# Side-chain changes in a minibinder against a BrnT family toxin

The target was a BrnT family toxin, the toxic partner in a bacterial toxin–antitoxin system. Its modelled binding site was an arginine-rich surface formed by several strands and an adjoining helix.

Target sequence: MKIKRFDWDNTNIEHIARHNVTPDEAEEAFIDALFRKGRDRRLLVYGVTDAGRYLLVVVILKPDGVARVITARDMSRSERRYYLREKGVW

Starting 68-residue minibinder: SDEDYEALFKDMLQENLPDPELVQRIMRFVRSNPNGKEIFLFYLDYAADSPPEEAIAALLRKIEELQQ

Structure prediction before any mutation:
């Protein structure tokens, strides 16, 4: 999966700030992510930030490799276990 | 393996459902259903960007539909 740019505005920046996630952290999660196709054209992104934070980022993929982040938050304990198993760390 | 998802699913449900009898009933259905993994992935999808109570409600509706 190759993302050329992210579609950020005040709305989605403020939304993820409620989970204490910055745009930079959400973008970092894409580097070595586990991707899952979700409902309604969503892409689920399970990733780890440079600082070691386990995030679940949900985006809608737009044309031309643009990703619109609709939410980003810490993984729950069980979501982290799912991620680790799928990545083969387990 | 496909059976690995069952333990994860149970753990996810236990994080958001305080009723252990309901968790066990859900898991019994999931284990006996030929599409149990698809039920797990359905829940994962909703839980990703919905409050836990909405994801649980969606799961229960899905199970009810499959029982009819």
């Amino acid at each position: 999966m190759k993302i050329k740019r992210f579609d950020w505005d005040n709305t989605n920046i403020e939304h993820i700030a409620r989970h204490n996630v910055t745009p930079d952290e959400a973008e970092e999660a894409f580097i070595d992510a586990l991707f899952r196709k979700g409902r309604d054209r969503r892409l689920l992104v399970y990733g780890v930030t440079d600082a070691g934070r386990y995030l679940l980022v949900v985006v809608i993929l737009k044309p031309d490799g643009v990703a619109r982040v609709i939410t980003a938050r810490d993984m729950s304990r069980s979501e982290r276990r799912y991620y680790l198993r799928e990545k083969g760390v387990w | 393996s496909d059976e690995d998802y069952e333990a994860l699913f149970k753990d996810m449900l236990q994080e958001n459902l305080p009723d252990p009898e309901l968790v066990q009933r859900i898991m019994r259905f999931v284990r006996s259903n030929p599409n149990g993994k698809e039920i797990f992935l359905f829940y994962l999808d909703y839980a990703a960007d919905s409050p836990p109570e909405e994801a649980i409600a969606a799961l229960l509706r899905k199970i009810e539909e499959l029982q009819q």

All structures and outcomes were computed rather than measured, with each change judged by how a structure prediction model scored the interface. Each mutant was made from the running best and compared with it.

## 1. L8F and L44E

Binder Leu8, in helix 1, lay against target Arg81, Tyr82 and Arg85, while binder Leu44, in helix 3, touched target Tyr82. The mutant came out far ahead in the prediction and became the running best. Phe8 nestled against target Ser78, Glu79 and Tyr82. Glu44 formed a salt bridge with target Arg36 and a hydrogen bond with target Tyr46. Both aromatic packing and charge pairing may have contributed.

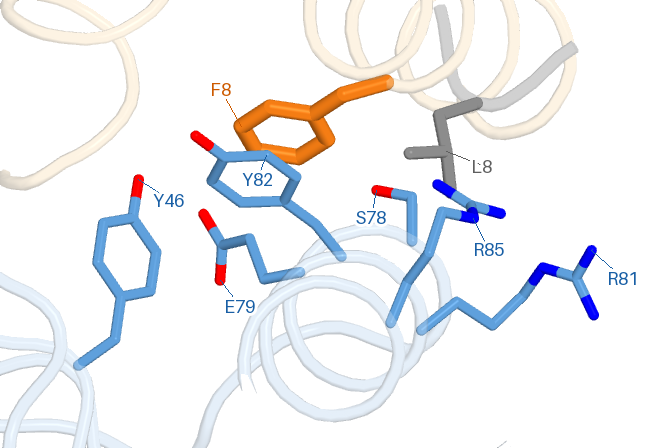
L8F is shown with the old side chain gray, the new one orange, and target residues including Ser78, Glu79 and Tyr82 blue. These views use one predicted model apiece and draw its polar contacts as dashes; the discussion ignores those that don't recur across predictions.

## 2. M12Q

Binder Met12 only grazed target Ser78. Glutamine here was predicted to impair binding severely. Gln12 brushed target Ser78 and Glu79, while binder Tyr5 lost its contacts with target Arg36 and Tyr82. Methionine may therefore have helped to position helix 1.

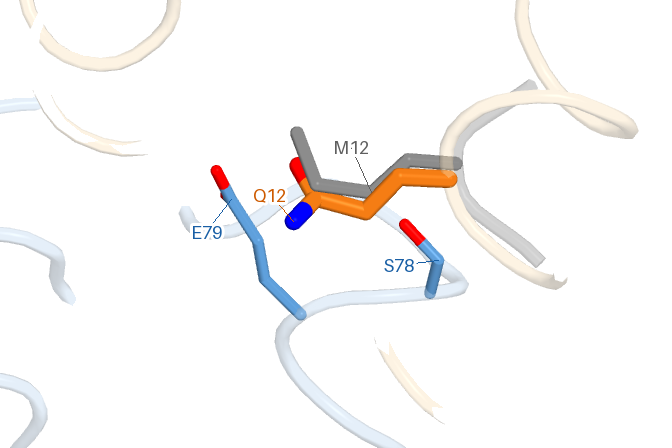
M12Q is shown beside target Ser78 and Glu79.

## 3. M12H and E15Q

Binder Met12 sat near target Ser78, and binder Glu15 hydrogen-bonded to target Ser76, Ser78 and the backbone of Arg77 and Ser78. The mutant was far inferior by the score and could not be placed reliably. A carboxylate suits the exposed backbone amides at the start of a helix, so neutralizing Glu15 may have been costly, although Met12 was also lost.

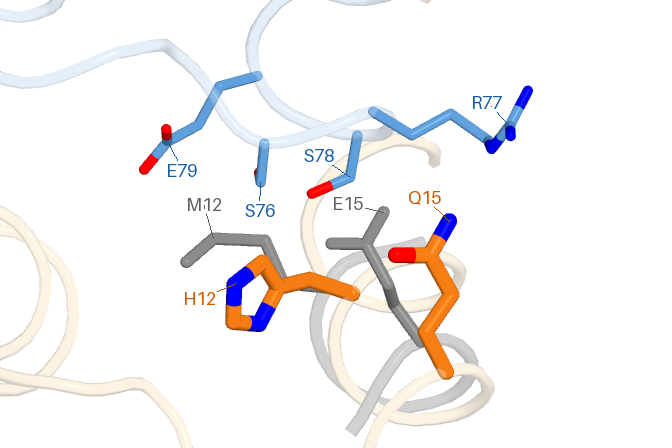
E15Q and M12H are overlaid on the earlier design's pose, near target Ser76 to Glu79.

## 4. Y5E, Q24R, E44L and D49E

Binder Tyr5 contacted target Arg36 and Tyr82, and binder Gln24 had no steady partner. Binder Glu44 engaged target Arg36, Leu44 and Tyr46, and binder Asp49 met target Arg42 and Thr71. The prediction was about level, and the changes were not kept. Glu5 took over the salt bridge to target Arg36, possibly offsetting its loss at binder position 44, while Glu49 preserved the bridge to target Arg42.

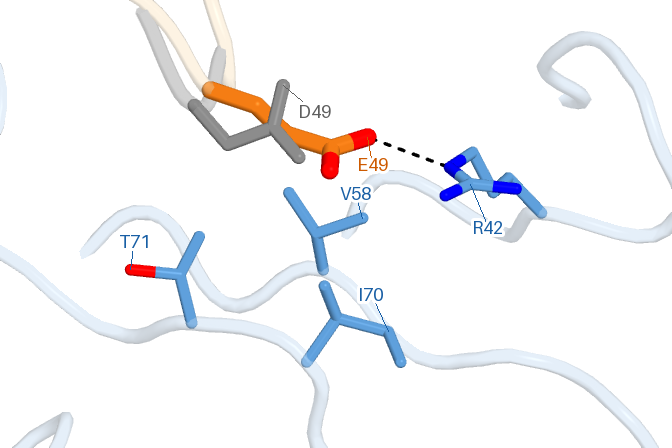
D49E is shown with target Arg42, Val58, Ile70 and Thr71.

## 5. D4S

Binder Asp4 rested on target Arg85, close to the like charge of target Glu86. Serine was predicted to improve binding and was carried forward. Ser4 hydrogen-bonded to that glutamate, probably replacing repulsion with a favorable contact.

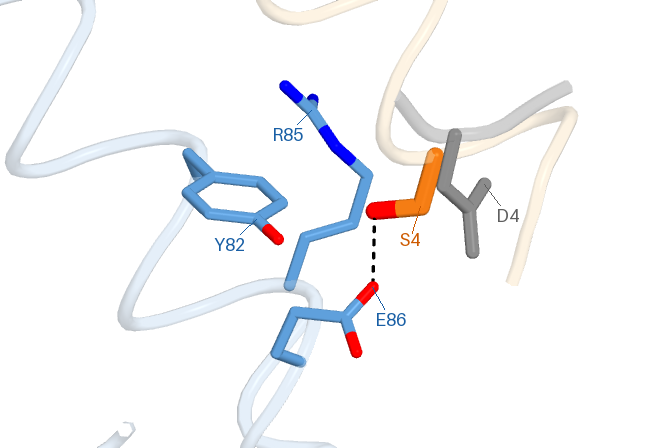
D4S is shown with target Tyr82, Arg85 and Glu86.

## 6. F8I and M12Q

Binder Phe8 sat among target Tyr46, Ser78, Glu79 and Tyr82, with binder Met12 skimming the same serine. This mutant fell far behind in the prediction, and its placement was uncertain. Branched isoleucine may have filled the ring's space poorly, but M12Q had already been very damaging alone.

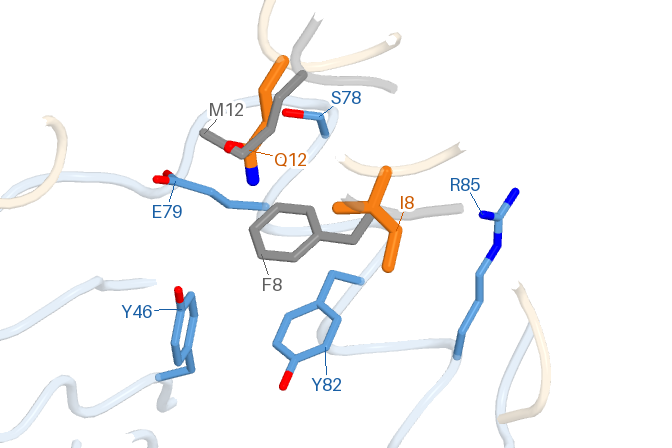
F8I and M12Q are shown with target Tyr46, Ser78, Glu79 and Tyr82.

## 7. Y5L

Binder Tyr5 lay against target Arg36 and Tyr82 and hydrogen-bonded to the arginine. Leucine was inferior by the score. It retained only target Tyr82, suggesting that this position benefited from a polar group able to reach the arginine, as Glu5 had in mutant 4.

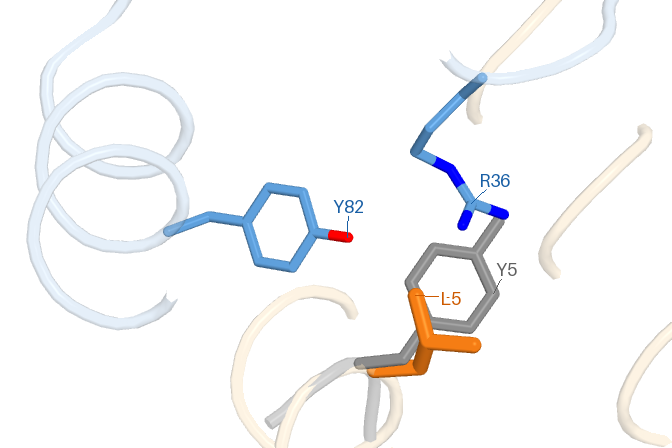
Y5L is shown with target Arg36 and Tyr82.

## 8. Y46R

Binder Tyr46 made no lasting contact with the target. The change was predicted to impair binding. Arg46 pressed against target Arg39, and binder Tyr5 lost its contacts. Repulsion between the two arginines was a likely cause.

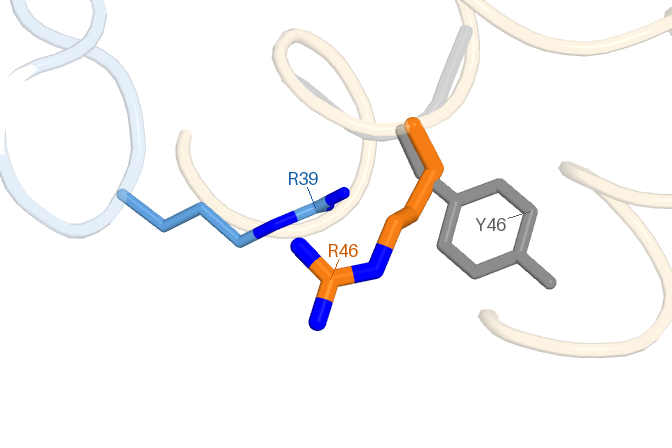
The binder's Y46R change is shown beside target Arg39.

## 9. S4R, Y5W, A7Q and A47F

Binder Ser4 and Tyr5 hydrogen-bonded to target Glu86 and Arg36, respectively. Binder Ala7 grazed target Arg85, and the backbone of binder Ala47 bonded to target Arg73. The combination came out behind in the prediction. Arg4 paired with target Glu86 and Phe47 reached target Ser76 and Glu79, but Trp5 found no steady partner, a loss that may have outweighed those gains.

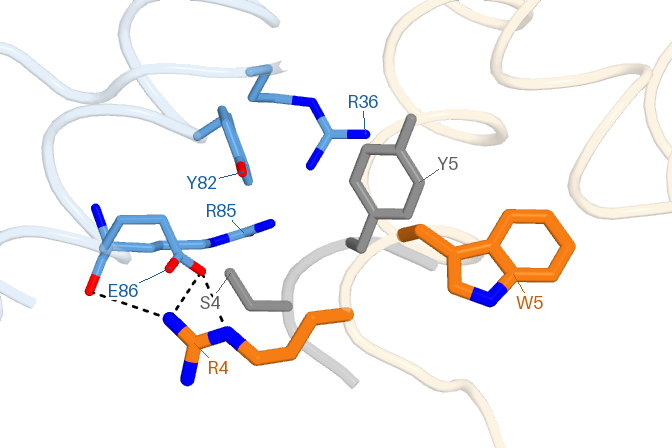
S4R and Y5W are shown with target Arg36, Tyr82, Arg85 and Glu86.

## 10. L41I and A48V

Binder Leu41 lightly touched target Arg36. Binder Ala48 rested on target Leu44 and made a backbone hydrogen bond to target Arg73. By the score, the mutant was greatly inferior. Val48 added contact with target Leu56, but binder Phe8 parted from target Tyr46, and binder Asp45 lost its bonds to target Arg42. Either branched side chain could have shifted the binder's seating.

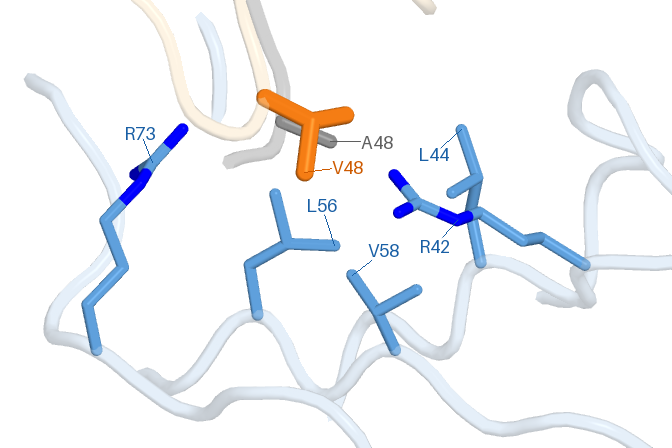
A48V is shown with target Arg42, Leu44, Leu56 and Arg73.

## 11. S1M and D11Y

The backbone of binder Ser1 bonded to target Glu86, and binder Asp11 formed salt bridges with target Arg81 and Arg85. The changes were predicted to impair binding sharply, and no dependable arrangement emerged. Removing the charge that paired with those arginines was a plausible cause, though not tested alone.

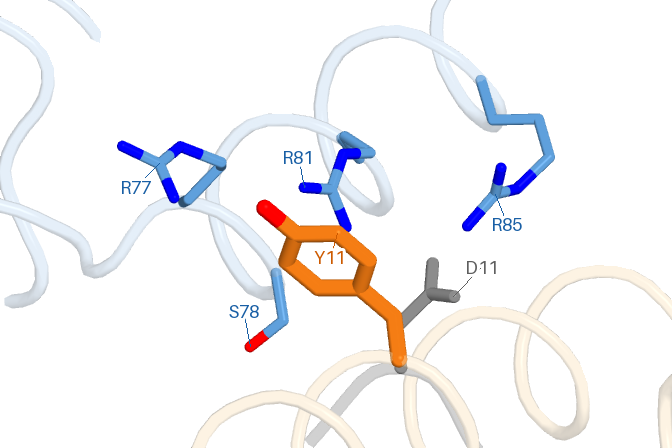
D11Y is overlaid on the earlier design's pose, near target Ser78, Arg81 and Arg85.

## 12. D11W and A47E

Binder Asp11 bridged target Arg81 and Arg85, while binder Ala47 met target Arg73 through its backbone. The prediction put this mutant far behind, with its position unresolved. As in mutant 11, an aromatic ring could not supply aspartate's charge, although A47E may also have mattered.

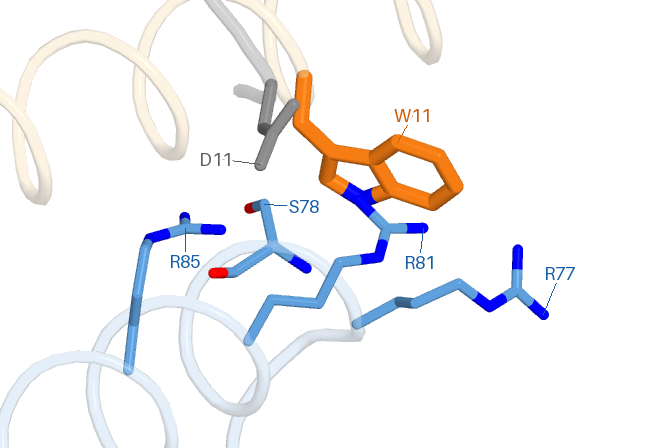
D11W is overlaid on the earlier design's pose, near target Ser78, Arg81 and Arg85.

## 13. E15R, D45N, A48I and D49T

Binder Glu15 capped the target helix, and binder Ala48 touched target Leu44. Binder Asp45 paired with target Arg39 and Arg42, the latter shared with binder Asp49. The mutant was far inferior by the score and yielded no trustworthy complex. Removing three acids and adding an arginine probably suited this positive surface poorly.

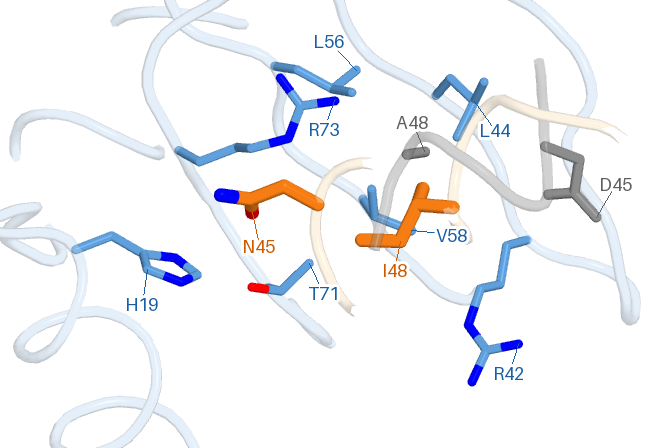
A48I and D45N are shown with target Arg42, Leu44, Leu56 and Arg73.

## 14. E15D and E44A

Binder Glu15 hydrogen-bonded to target Arg77 and Ser78, and binder Glu44 engaged target Arg36, Leu44 and Tyr46. Shortening both was predicted to impair binding strongly. Asp15 traded the hydrogen bonds for a salt bridge with target Arg77, while Ala44 scarcely reached the target. Side-chain length appeared to matter at one or both positions.

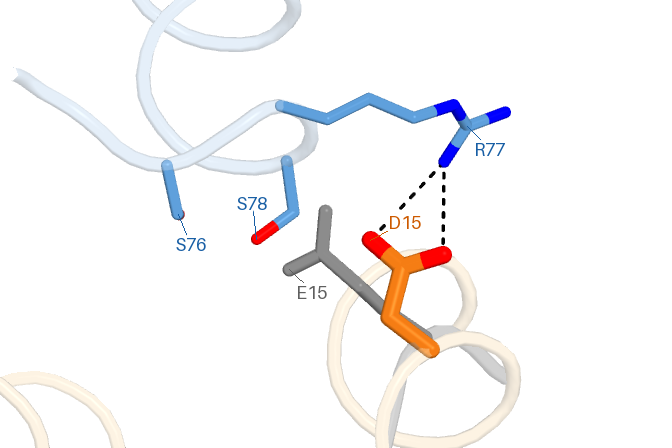
E15D is shown with target Ser76, Arg77 and Ser78.

## 15. A7Q, L41E, D45N and D49E

Binder Ala7 and Leu41 only brushed target Arg85 and Arg36, respectively. Binder Asp45 contacted target Gly38, Arg39 and Arg42, and binder Asp49 met target Arg42 and Thr71. The mutant came out ahead in the prediction and became the running best.

Gln7 lay against target Arg85, Glu41 gained a salt bridge to target Arg36, and Glu49 reached target Val58 while still pairing with Arg42. Asn45 gave up its predecessor's salt bridges but kept a hydrogen bond to the target Arg39 backbone. The gains presumably outweighed the losses, though no single change could be credited.

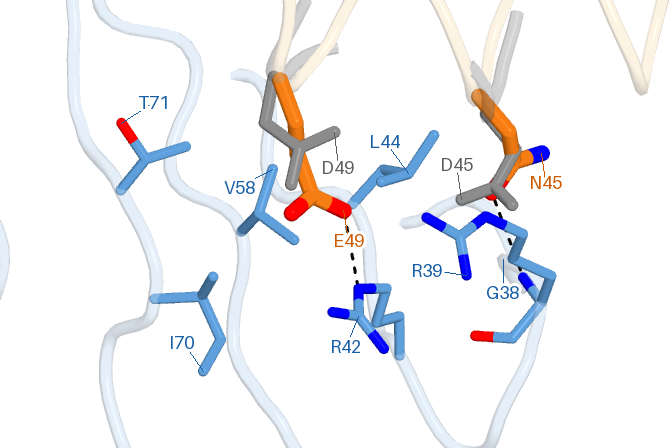
D45N and D49E are shown with target Gly38, Arg39, Arg42 and Val58.

## 16. F8R and E49W

Binder Phe8 sat among target Tyr46, Ser78, Glu79 and Tyr82, and binder Glu49 contacted target Arg42 and Val58. The pair of changes was greatly inferior by the score. Arg8 hydrogen-bonded to target Tyr46 but approached the positive target Arg36, and Trp49 touched only target Thr71. Repulsion, reduced packing and the lost salt bridge could each have contributed.

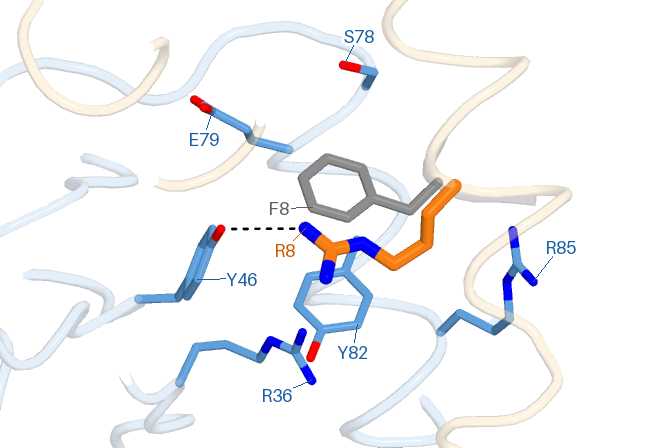
F8R is shown with target Arg36, Tyr46 and Tyr82.

## 17. E44S, A47E, A48E and E49Y

Binder Glu44 and Glu49 paired with target Arg36 and Arg42, respectively, and both binder alanines made backbone bonds to target Arg73. This mutant trailed far behind in the prediction and lacked a reliable placement. Net charge was unchanged, suggesting that the location of the acids, or the added bulk, mattered.

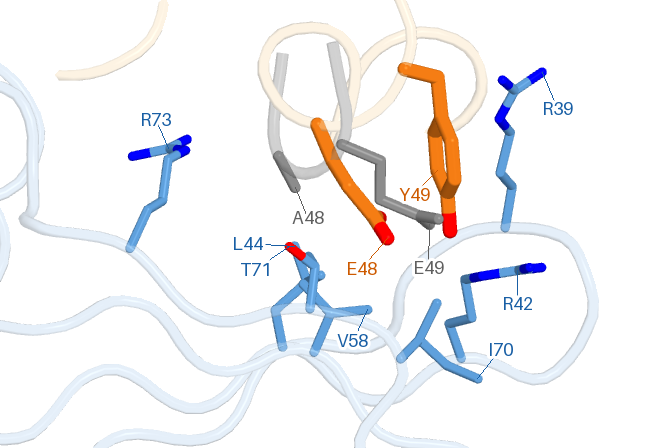
E49Y and A48E are shown with target Arg42, Leu44, Val58 and Arg73.

## 18. F8N, E44Q, A47W and A48M

Binder Phe8 lay against target Tyr46 and Tyr82, binder Glu44 paired with target Arg36, and the binder alanines bonded to target Arg73. Together the changes were predicted to impair binding severely. The complex was too uncertain to interpret, but loss of the ring, loss of charge and crowding were all possible causes.

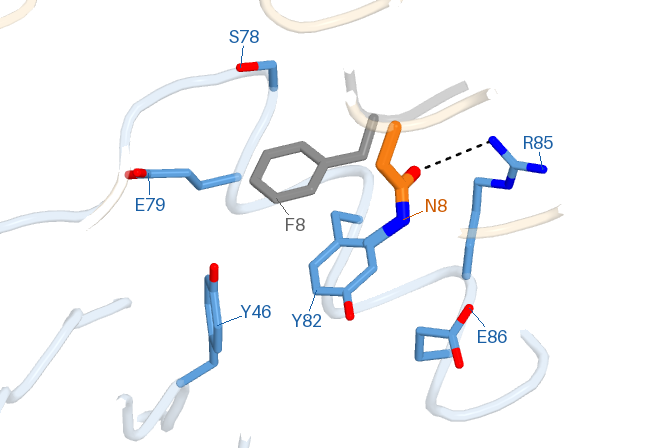
F8N is shown with target Tyr46, Ser78, Glu79 and Tyr82.

## 19. M12Q, N45I, A48T and E49W

Binder Met12 grazed target Ser78, and binder Asn45 met target Gly38 and Arg39. Binder Ala48 and Glu49 bonded to target Arg73 and Arg42, respectively. The mutant was far inferior by the score, with no settled binding geometry. M12Q alone might have sufficed, leaving the other changes' effects unknown.

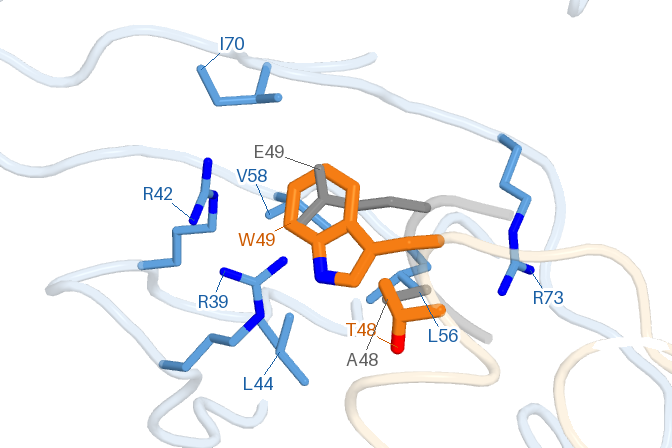
E49W and A48T are shown with target Arg42, Leu44, Val58 and Arg73.

## The final design and the target's preferences

Mutant 15 was the overall best and came out far ahead of the start, with a confidently predicted interface. It carried D4S, A7Q, L8F, L41E, L44E, D45N and D49E.

Final sequence: SDESYEQFFKDMLQENLPDPELVQRIMRFVRSNPNGKEIFEFYENYAAESPPEEAIAALLRKIEELQQ

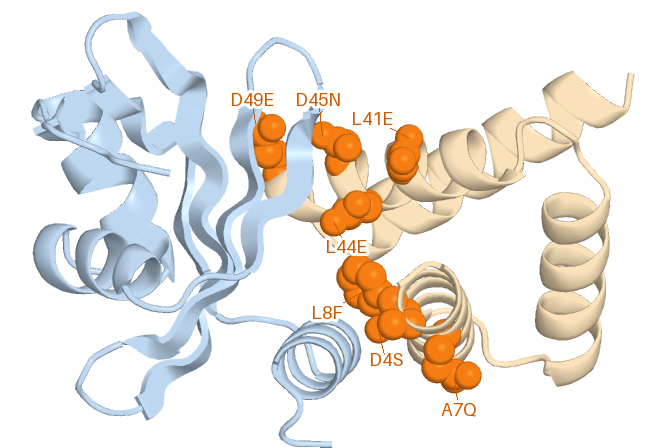
The final complex is shown with the target pale blue, the binder pale orange, and side chains that differ from the start as orange spheres.

On binder helix 1, the predictions favored neutral Ser4 beside target Glu86, Tyr5 reaching target Arg36, and Met12 despite its slight contact. Each was supported by a single change. Evidence from combined changes pointed to aromatic Phe8 against target Tyr46 and Tyr82, acidic Asp11 by target Arg81 and Arg85, and Glu15 at the start of the target helix.

On binder helix 3, the favored combination placed Glu41 and Glu44 by target Arg36, Glu49 by target Arg42, a hydrogen-bonding residue at position 45, and small alanines at positions 47 and 48. The predictions disfavored designs that put arginine near target arginines, enlarged binder Ala48, or removed the acids at binder positions 11, 15 or 49.